Scientist: What is the target, and where does the binder sit?

Colleague: It is a bacterial molybdopterin synthase sulfur carrier subunit. The site spans exposed strands and neighbouring loops, with a hydrophobic centre and charged edges.

Scientist: The target sequence is: MSSAVCGGGRRARVTRVVFLIPSPLRPLAGGRSRLDVEVAKSPLRLGEALDAMWARYPALCDRVLPELGDHRPHVNVFVGPESCRWSGGLATPVPDGAEVAILPAVSGGSR

The starting design, a 70-residue minibinder, is: EANFDGLSVAELREVFLKRRARVKELRRTGGSKAEARRLAREAFDAFLRTAKQLGMPRDEAILLFAATMQ

In silico complex, binder last:
Amino acid sequence: MSSAVCGGGRRARVTRVVFLIPSPLRPLAGGRSRLDVEVAKSPLRLGEALDAMWARYPALCDRVLPELGDHRPHVNVFVGPESCRWSGGLATPVPDGAEVAILPAVSGGSR
Amino acid sequence: EANFDGLSVAELREVFLKRRARVKELRRTGGSKAEARRLAREAFDAFLRTAKQLGMPRDEAILLFAATMQ
């Protein structure tokens, strides 16, 4: 038995993920800008976090999943400070409490 | 006290253009991945501190940061 204050000890640990949804995608997320998702897996990878999000909000899947599989995706997924393209794509580690931003890739036009 | 709404967005972007440029340069030139990650973390933390000081909600600041960095 762990002496840590975390509950549960020997059951699957929960990773809490916050998905942040920009205005153009909010209609696909029930109008919400923030989706709190808990996944009973630790450590968690981005692909698993996205699977859990899509299970709850399947309309987002149609817009996000094909873009992540493209050589030139139309969305970028940030885990904290970095686009996942720089941290291992769908294998990117997602720590407990992570903020994951889902962005249209070309809408800003900045270089 | 500064005009928060208009000035805060432009100010925040200007403060972090230099940090973004450094991260992008390291990635373009094949520089240290660990250093680029560290600088991106530093830029993120600094951006959020400034946004908080300007009264911007955290979720909005994170979305703006990501849009600015991509």
């Amino acid at each position: 038995m762990s002496s840590a204050v975390c509950g549960g000890g020997r059951r699957a640990r929960v990773t809490r993920v916050v998905f942040l949804i920009p205005s153009p995608l909010r209609p696909l997320a029930g109008g919400r800008s923030r989706l709190d998702v808990e996944v009973a897996k630790s450590p968690l990878r981005l692909g698993e976090a996205l699977d859990a999000m899509w299970a709850r909000y399947p309309a987002l899947c149609d817009r996000v999943l094909p873009e992540l599989g493209d050589h030139r995706p139309h969305v970028n997924v940030f885990v904290g400070p970095e686009s996942c393209r720089w941290s291992g794509g769908l294998a990117t580690p997602v720590p407990d409490g992570a903020e994951v931003a889902i962005l249209p890739a070309v809408s800003g036009g900045s270089r | 006290e500064a005009n928060f709404d208009g000035l805060s967005v432009a100010e925040l972007r200007e403060v972090f253009l230099k940090r973004r440029a450094r991260v992008k340069e390291l990635r373009r030139t094949g520089g240290s991945k660990a250093e680029a990650r560290r600088l991106a973390r530093e830029a993120f933390d600094a951006f959020l501190r400034t946004a908080k000081q300007l009264g911007m909600p955290r979720d909005e600041a994170i979305l703006l940061f990501a849009a600015t960095m991509q």

How do they fit together?

Colleague: The structures are computed, and every effect comes from comparing predictions rather than measurements. The binder's third helix lies across the target's Leu20, Phe78 and Leu103, its second covers Pro81, and its first reaches Trp86. This design is our initial reference.

Scientist: How would R27V+A40V+A67L change the interaction?

Colleague: It likely wouldn't, so the reference stays. The binder loses Arg27's salt bridge to the target's Glu82 and its contact with Trp86, while Val40 and Leu67 settle against the target's Pro81 and Leu103. Those gains, with new polar contacts elsewhere, may offset the loss.

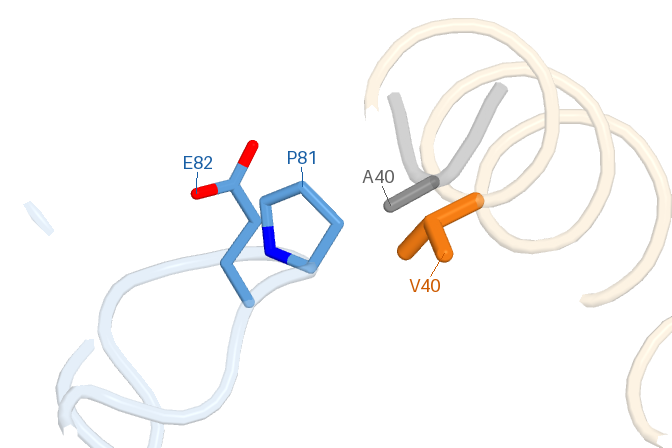
A40V beside the target's Pro81 and Glu82, with the old side chain gray, the new one orange and target residues blue. Only one of the repeated predictions is pictured each time, with dashes for its possible hydrogen bonds; some don't hold up in repeat predictions, and the text doesn't count them.

Scientist: Should I prioritize R37L+D59I+I62M?

Colleague: No, predicted binding falls sharply. Binder positions 37 and 59 still touch the target but lose their salt bridges to its Glu82 and Arg34, while Met62 keeps isoleucine's partners. Hydrophobic contact seems a poor substitute for those charge pairs.

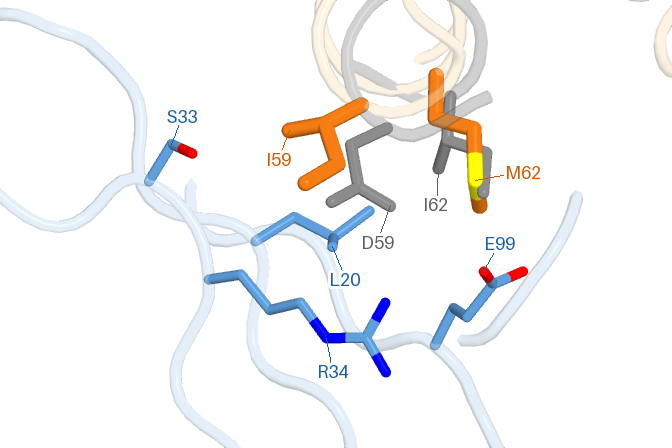
D59I and I62M with the target's Leu20, Arg34 and Glu99.

Scientist: Does R58V+D59I+Q70V weaken or strengthen the grip?

Colleague: It greatly weakens the modelled grip. The binder's third helix loses its salt bridges to the target's Glu99 and Arg34, and terminal Val70 cannot make glutamine's hydrogen bonds to the target's Asn76 and Pro104 backbone. Any of these losses could contribute.

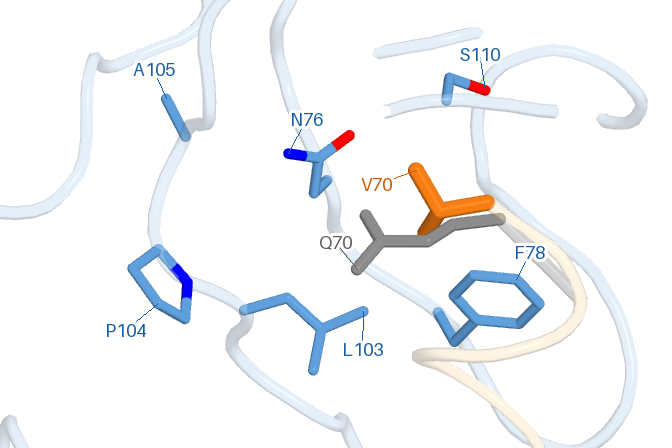
Q70V near the target's Asn76, Phe78 and Pro104.

Scientist: What would A40Q+Q70K do?

Colleague: Predicted binding is about the same, and we keep the reference. Binder Gln40 gains a hydrogen bond to the target's Pro81 backbone, while Lys70 trades glutamine's contacts for the target's Leu103. The binder's Arg37 also leaves the target's Glu82, so neither that bridge nor Gln70's hydrogen bonds look indispensable.

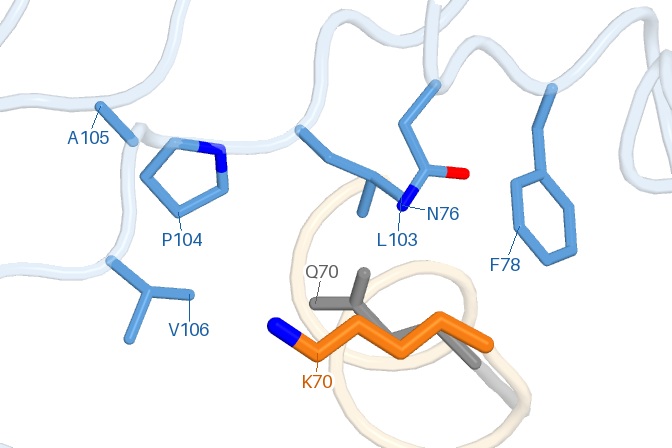
Q70K near the target's Asn76, Phe78 and Leu103.

Scientist: Is R27F+A67Q worth prioritizing?

Colleague: Yes, predicted binding rises, and this becomes the reference. Phe27, in the first helix, gives up the salt bridge but rests against the target's Glu82 and Trp86, and the binder's Val23 and Lys24 join it around Trp86. Gln67, like alanine, only grazes the target's Leu103. Aromatic packing may help, but the two changes can't be separated.

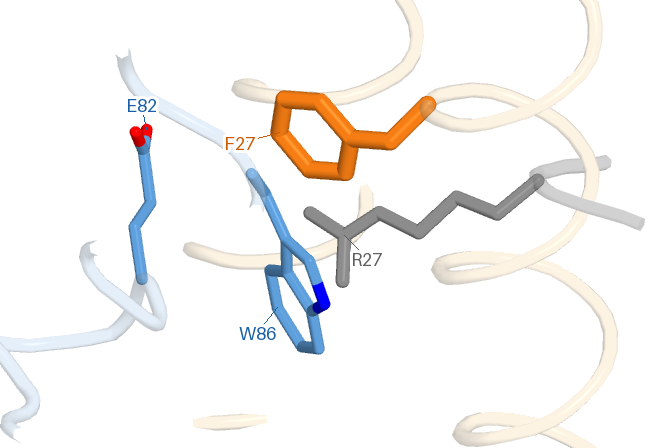
R27F with the target's Glu82 and Trp86.

Scientist: Is the grip weaker or stronger with R41K+F44M+A66I?

Colleague: Far weaker by prediction, with no reliable placement of the binder. Its Arg41 and Phe44 normally cover the target's Pro81, and Ala66 fits against the target's Phe78 and Leu103. Losing the ring or crowding that fit could be responsible.

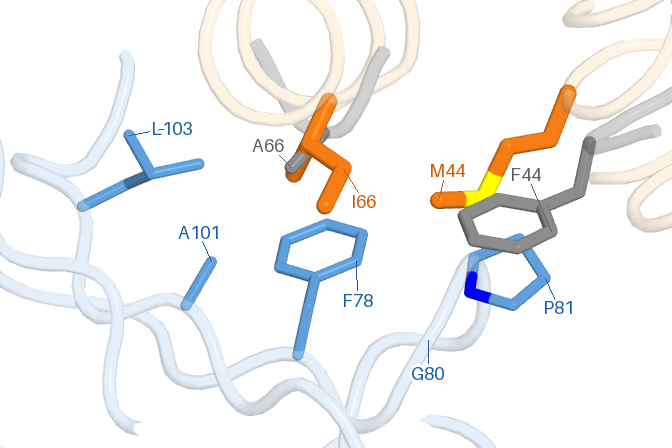
A66I and F44M with the target's Phe78, Pro81 and Leu103.

Scientist: How would F27R+P57E affect the interaction?

Colleague: It is expected to weaken it. Arg27 regains its bridge to the target's Glu82, but binder residues 23 and 24 leave the target's Trp86. Position 57, in a binder loop, makes no lasting contact either way, though removing its proline might loosen the fold.

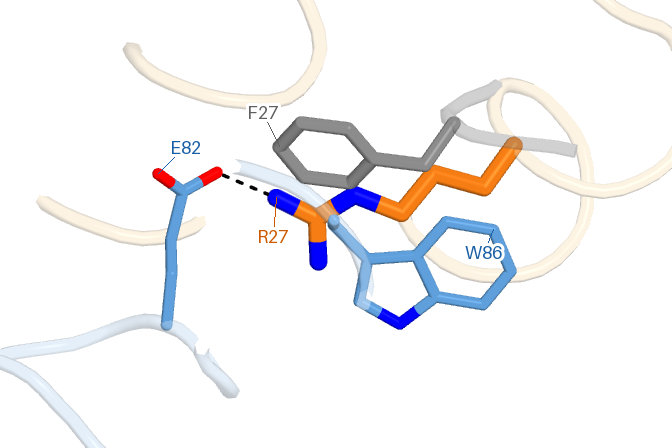
F27R beside the target's Glu82 and Trp86.

Scientist: Should I put D59W+A66K+Q70M high on my list?

Colleague: No, computed binding drops steeply, and no dependable pose emerges. Tryptophan removes the acid paired with the target's Arg34, lysine brings bulk and charge to its Phe78 and Leu103, and methionine gives up the hydrogen bond to its Asn76. All are plausible culprits.

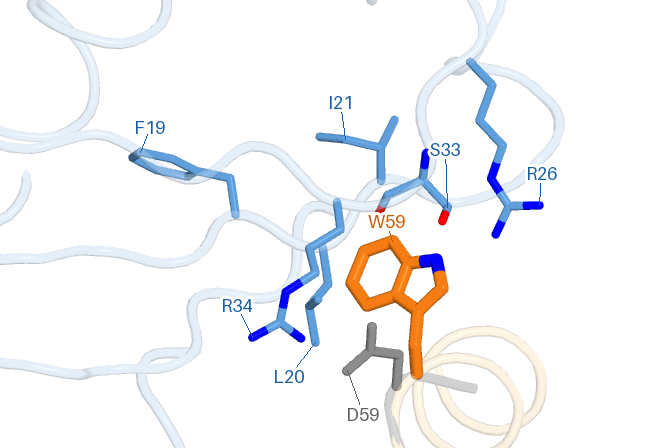
D59W laid onto the earlier design's pose, near the target's Leu20 and Arg34.

Scientist: Does K24R+R58L+L63V loosen or tighten the hold?

Colleague: It loosens the predicted hold considerably. The binder's Leu63 nestles among the target's Leu20, Ile21, Pro22 and Ala101, whereas shorter valine hardly reaches the surface. Leu58 loses the bridge to the target's Glu99, and Arg24 only brushes its Trp86. Each change sheds contact.

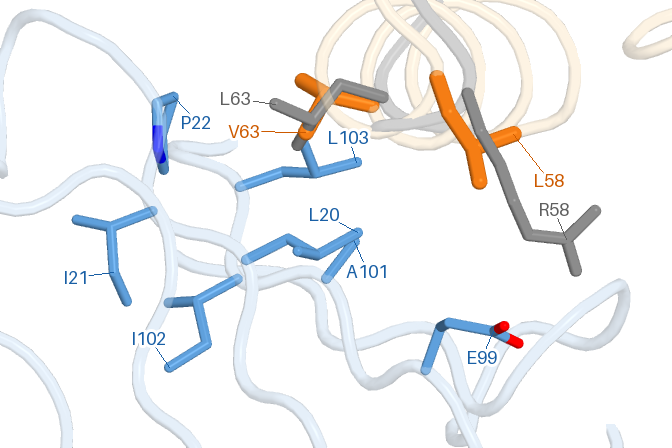
L63V and R58L with the target's Leu20, Pro22 and Glu99.

Scientist: What happens with F27R+T29S+A66P?

Colleague: The predicted interaction is much weaker, without a trustworthy pose. Binder position 27 loses its ring beside the target's Trp86, and Thr29 has no steady contact to lose. I suspect Pro66, since proline could disrupt the helix where it meets the target's Phe78 and Leu103.

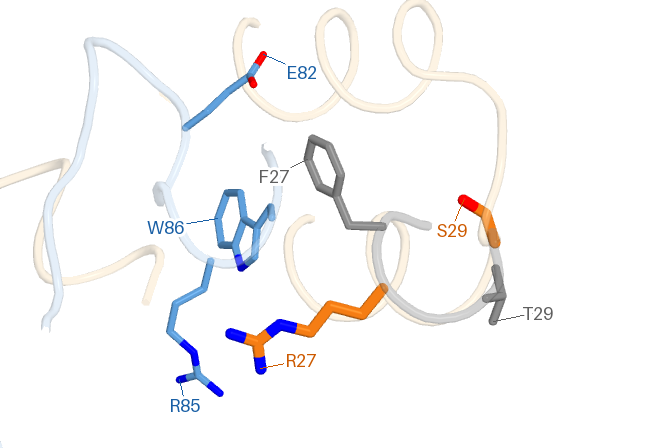
F27R and T29S laid onto the earlier design's pose, near the target's Glu82 and Trp86.

Scientist: Would you prioritize R41F+F65M+Q67Y?

Colleague: No, expected binding falls a long way. Phe41 adds contact with the target's Glu82 and Tyr67 with its Leu103, but Met65 loses phenylalanine's contact with its Phe78. The binder's Val23 and Phe27 also leave the target's Trp86, so the new rings may shift the fit.

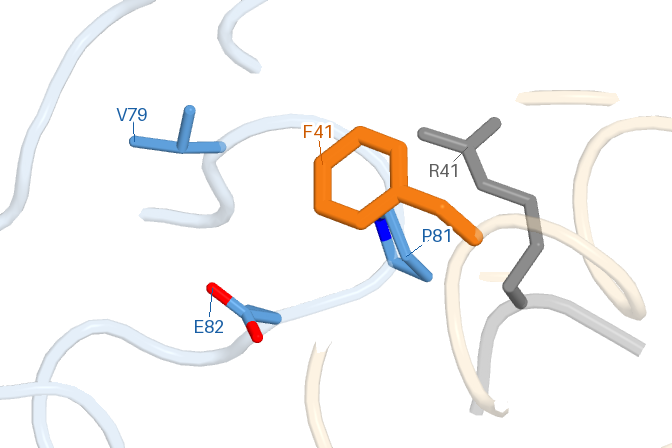
R41F with the target's Val79, Pro81 and Glu82.

Scientist: Does D59A+L63E strengthen or weaken the grip?

Colleague: It weakens it severely in the prediction, leaving the binder's position uncertain. Ala59 cannot pair with the target's Arg34, and Glu63 would put a charge against its hydrophobic Leu20 and Pro22, probably a costly place to bury one.

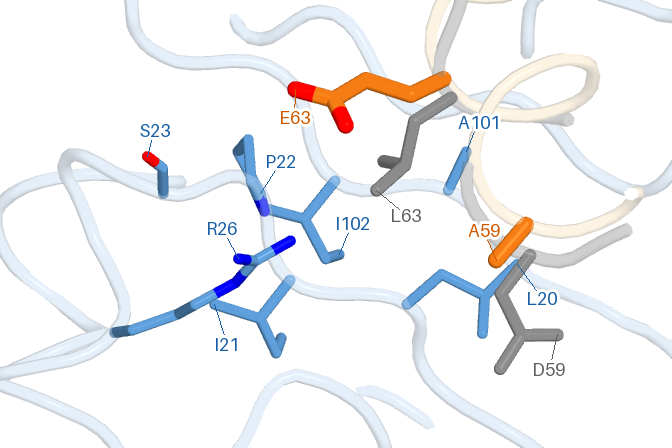
L63E and D59A laid onto the earlier design's pose, near the target's Leu20, Pro22 and Ala101.

Scientist: How would A40M+F44W alter the interaction?

Colleague: It would weaken the modelled interaction. Trp44 keeps phenylalanine's contacts with the target's Gly80 and Pro81, but Met40 reaches its Trp86 instead of Pro81. The binder's Arg41 loses that proline too, suggesting the extra bulk displaces the second helix.

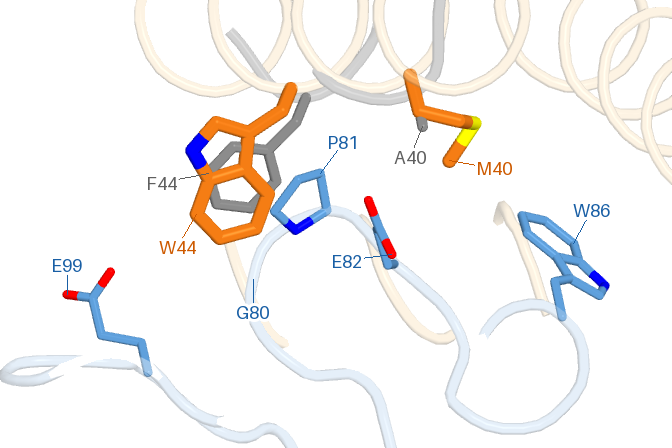
F44W and A40M with the target's Gly80, Pro81 and Trp86.

Scientist: Should I prioritize A2P+F27R+T50I?

Colleague: Yes, predicted binding rises, making this the reference. Arg27 again bridges to the target's Glu82 and touches its Trp86, and binder Gln67 meets the target's Leu103. The same contact changes accompany F27R+P57E, so they don't explain the gain. Pro2 and Ile50 make no steady target contact but might stabilize the binder.

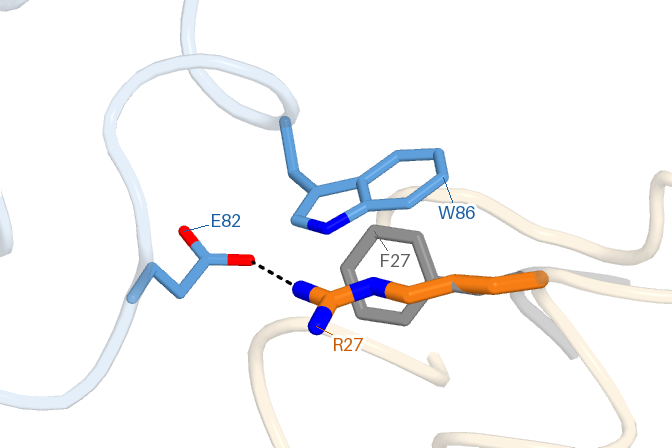
F27R with the target's Glu82 and Trp86, the old binder laid onto the new pose.

Scientist: Is the grip stronger or weaker with L63I+A66V+Q70L?

Colleague: Much weaker, as modelled. Ile63 keeps leucine's partners, Val66 adds contact with the target's Ala101, and Leu70 loses the hydrogen bond to its Asn76. The contacts explain little of so large a drop, though isoleucine and valine branch near the backbone and may suit this helix poorly.

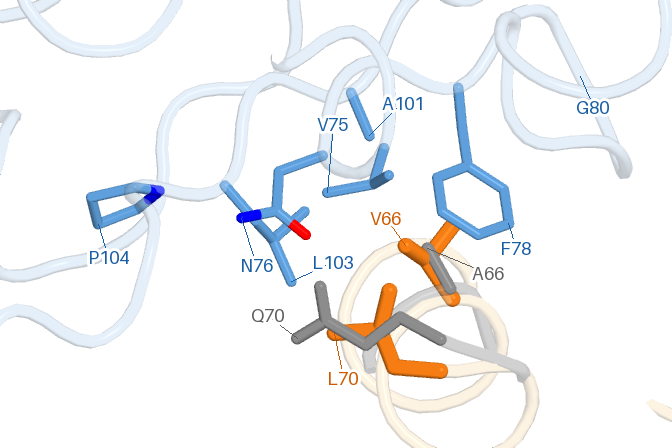
Q70L and A66V with the target's Asn76, Phe78 and Leu103.

Scientist: What would A40I+D59Q+F65M do to the interaction?

Colleague: It is predicted to weaken it greatly. Gln59 still touches the target's Leu20 but has no charge for its Arg34. Met65 moves from the target's Pro81 to Phe78, and Ile40 reaches its Trp86. Polarity alone may not suffice at binder position 59.

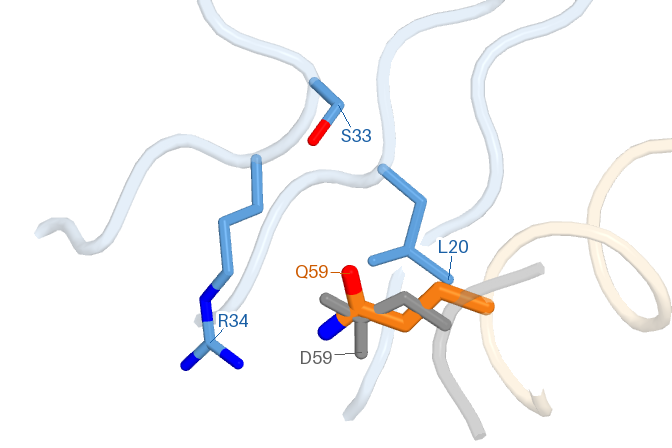
D59Q with the target's Leu20, Ser33 and Arg34.

Scientist: Does R37T+A66Q deserve priority?

Colleague: No, predicted binding falls. Thr37 swaps the salt bridge to the target's Glu82 for a hydrogen bond. Gln66 adds hydrogen bonds to the target's Gly80 and Pro81 backbone, but the binder's Leu63 and Met69 lose the target's Pro22 and Phe78, respectively. The longer side chain may prop the helix away.

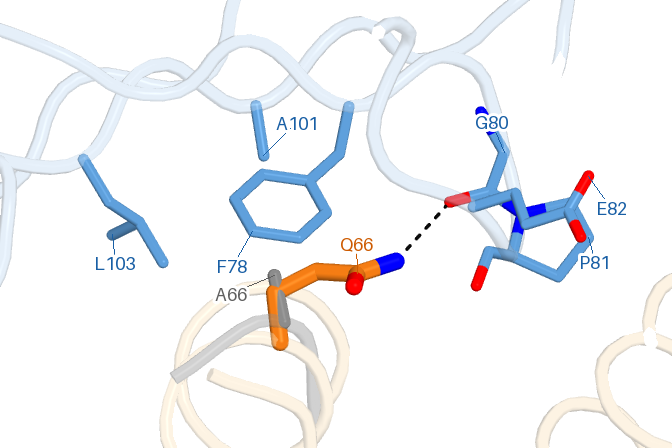
A66Q with the target's Phe78, Gly80, Pro81 and Leu103.

Scientist: Which design is best overall?

Colleague: The one carrying A2P+T50I+A67Q, with position 27 back to arginine. It is predicted to bind far better than the start, although its contacts are much the same.

Its sequence is: EPNFDGLSVAELREVFLKRRARVKELRRTGGSKAEARRLAREAFDAFLRIAKQLGMPRDEAILLFAQTMQ

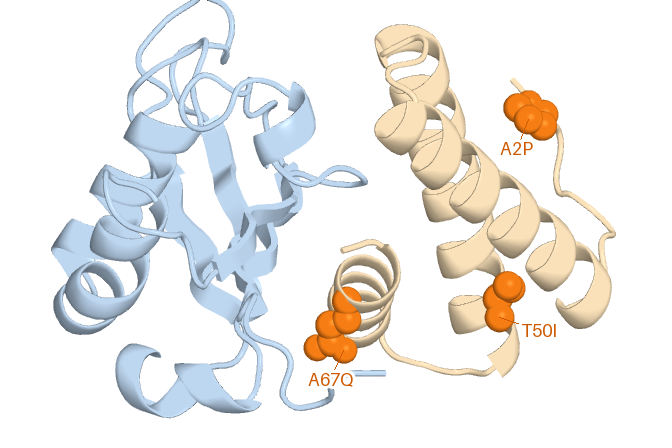
The whole final complex, with the target pale blue, the binder pale orange and side chains that differ from the start as orange spheres.

Scientist: So what does this target want from a binder?

Colleague: The predictions favor a close-fitting third helix, with small Ala66 against the target's Phe78 and Leu103, Leu63 against its Leu20 and Pro22, and Ile62 alongside. They favor Asp59 and Arg58 opposite the target's Arg34 and Glu99, and binder Phe44, Phe65 and Arg41 over its Pro81.

The edges look more forgiving. Leading designs have arginine or phenylalanine at binder position 27, beside the target's Glu82 and Trp86. They keep Arg37 and Gln70, though lysine seems tolerated at 70.

The predictions argue against removing the charges at binder positions 58 and 59, replacing Leu63, enlarging Ala66, making position 70 hydrophobic or adding bulk at 40 and 44 together. Since every variant combines changes, these preferences for individual positions remain inferences.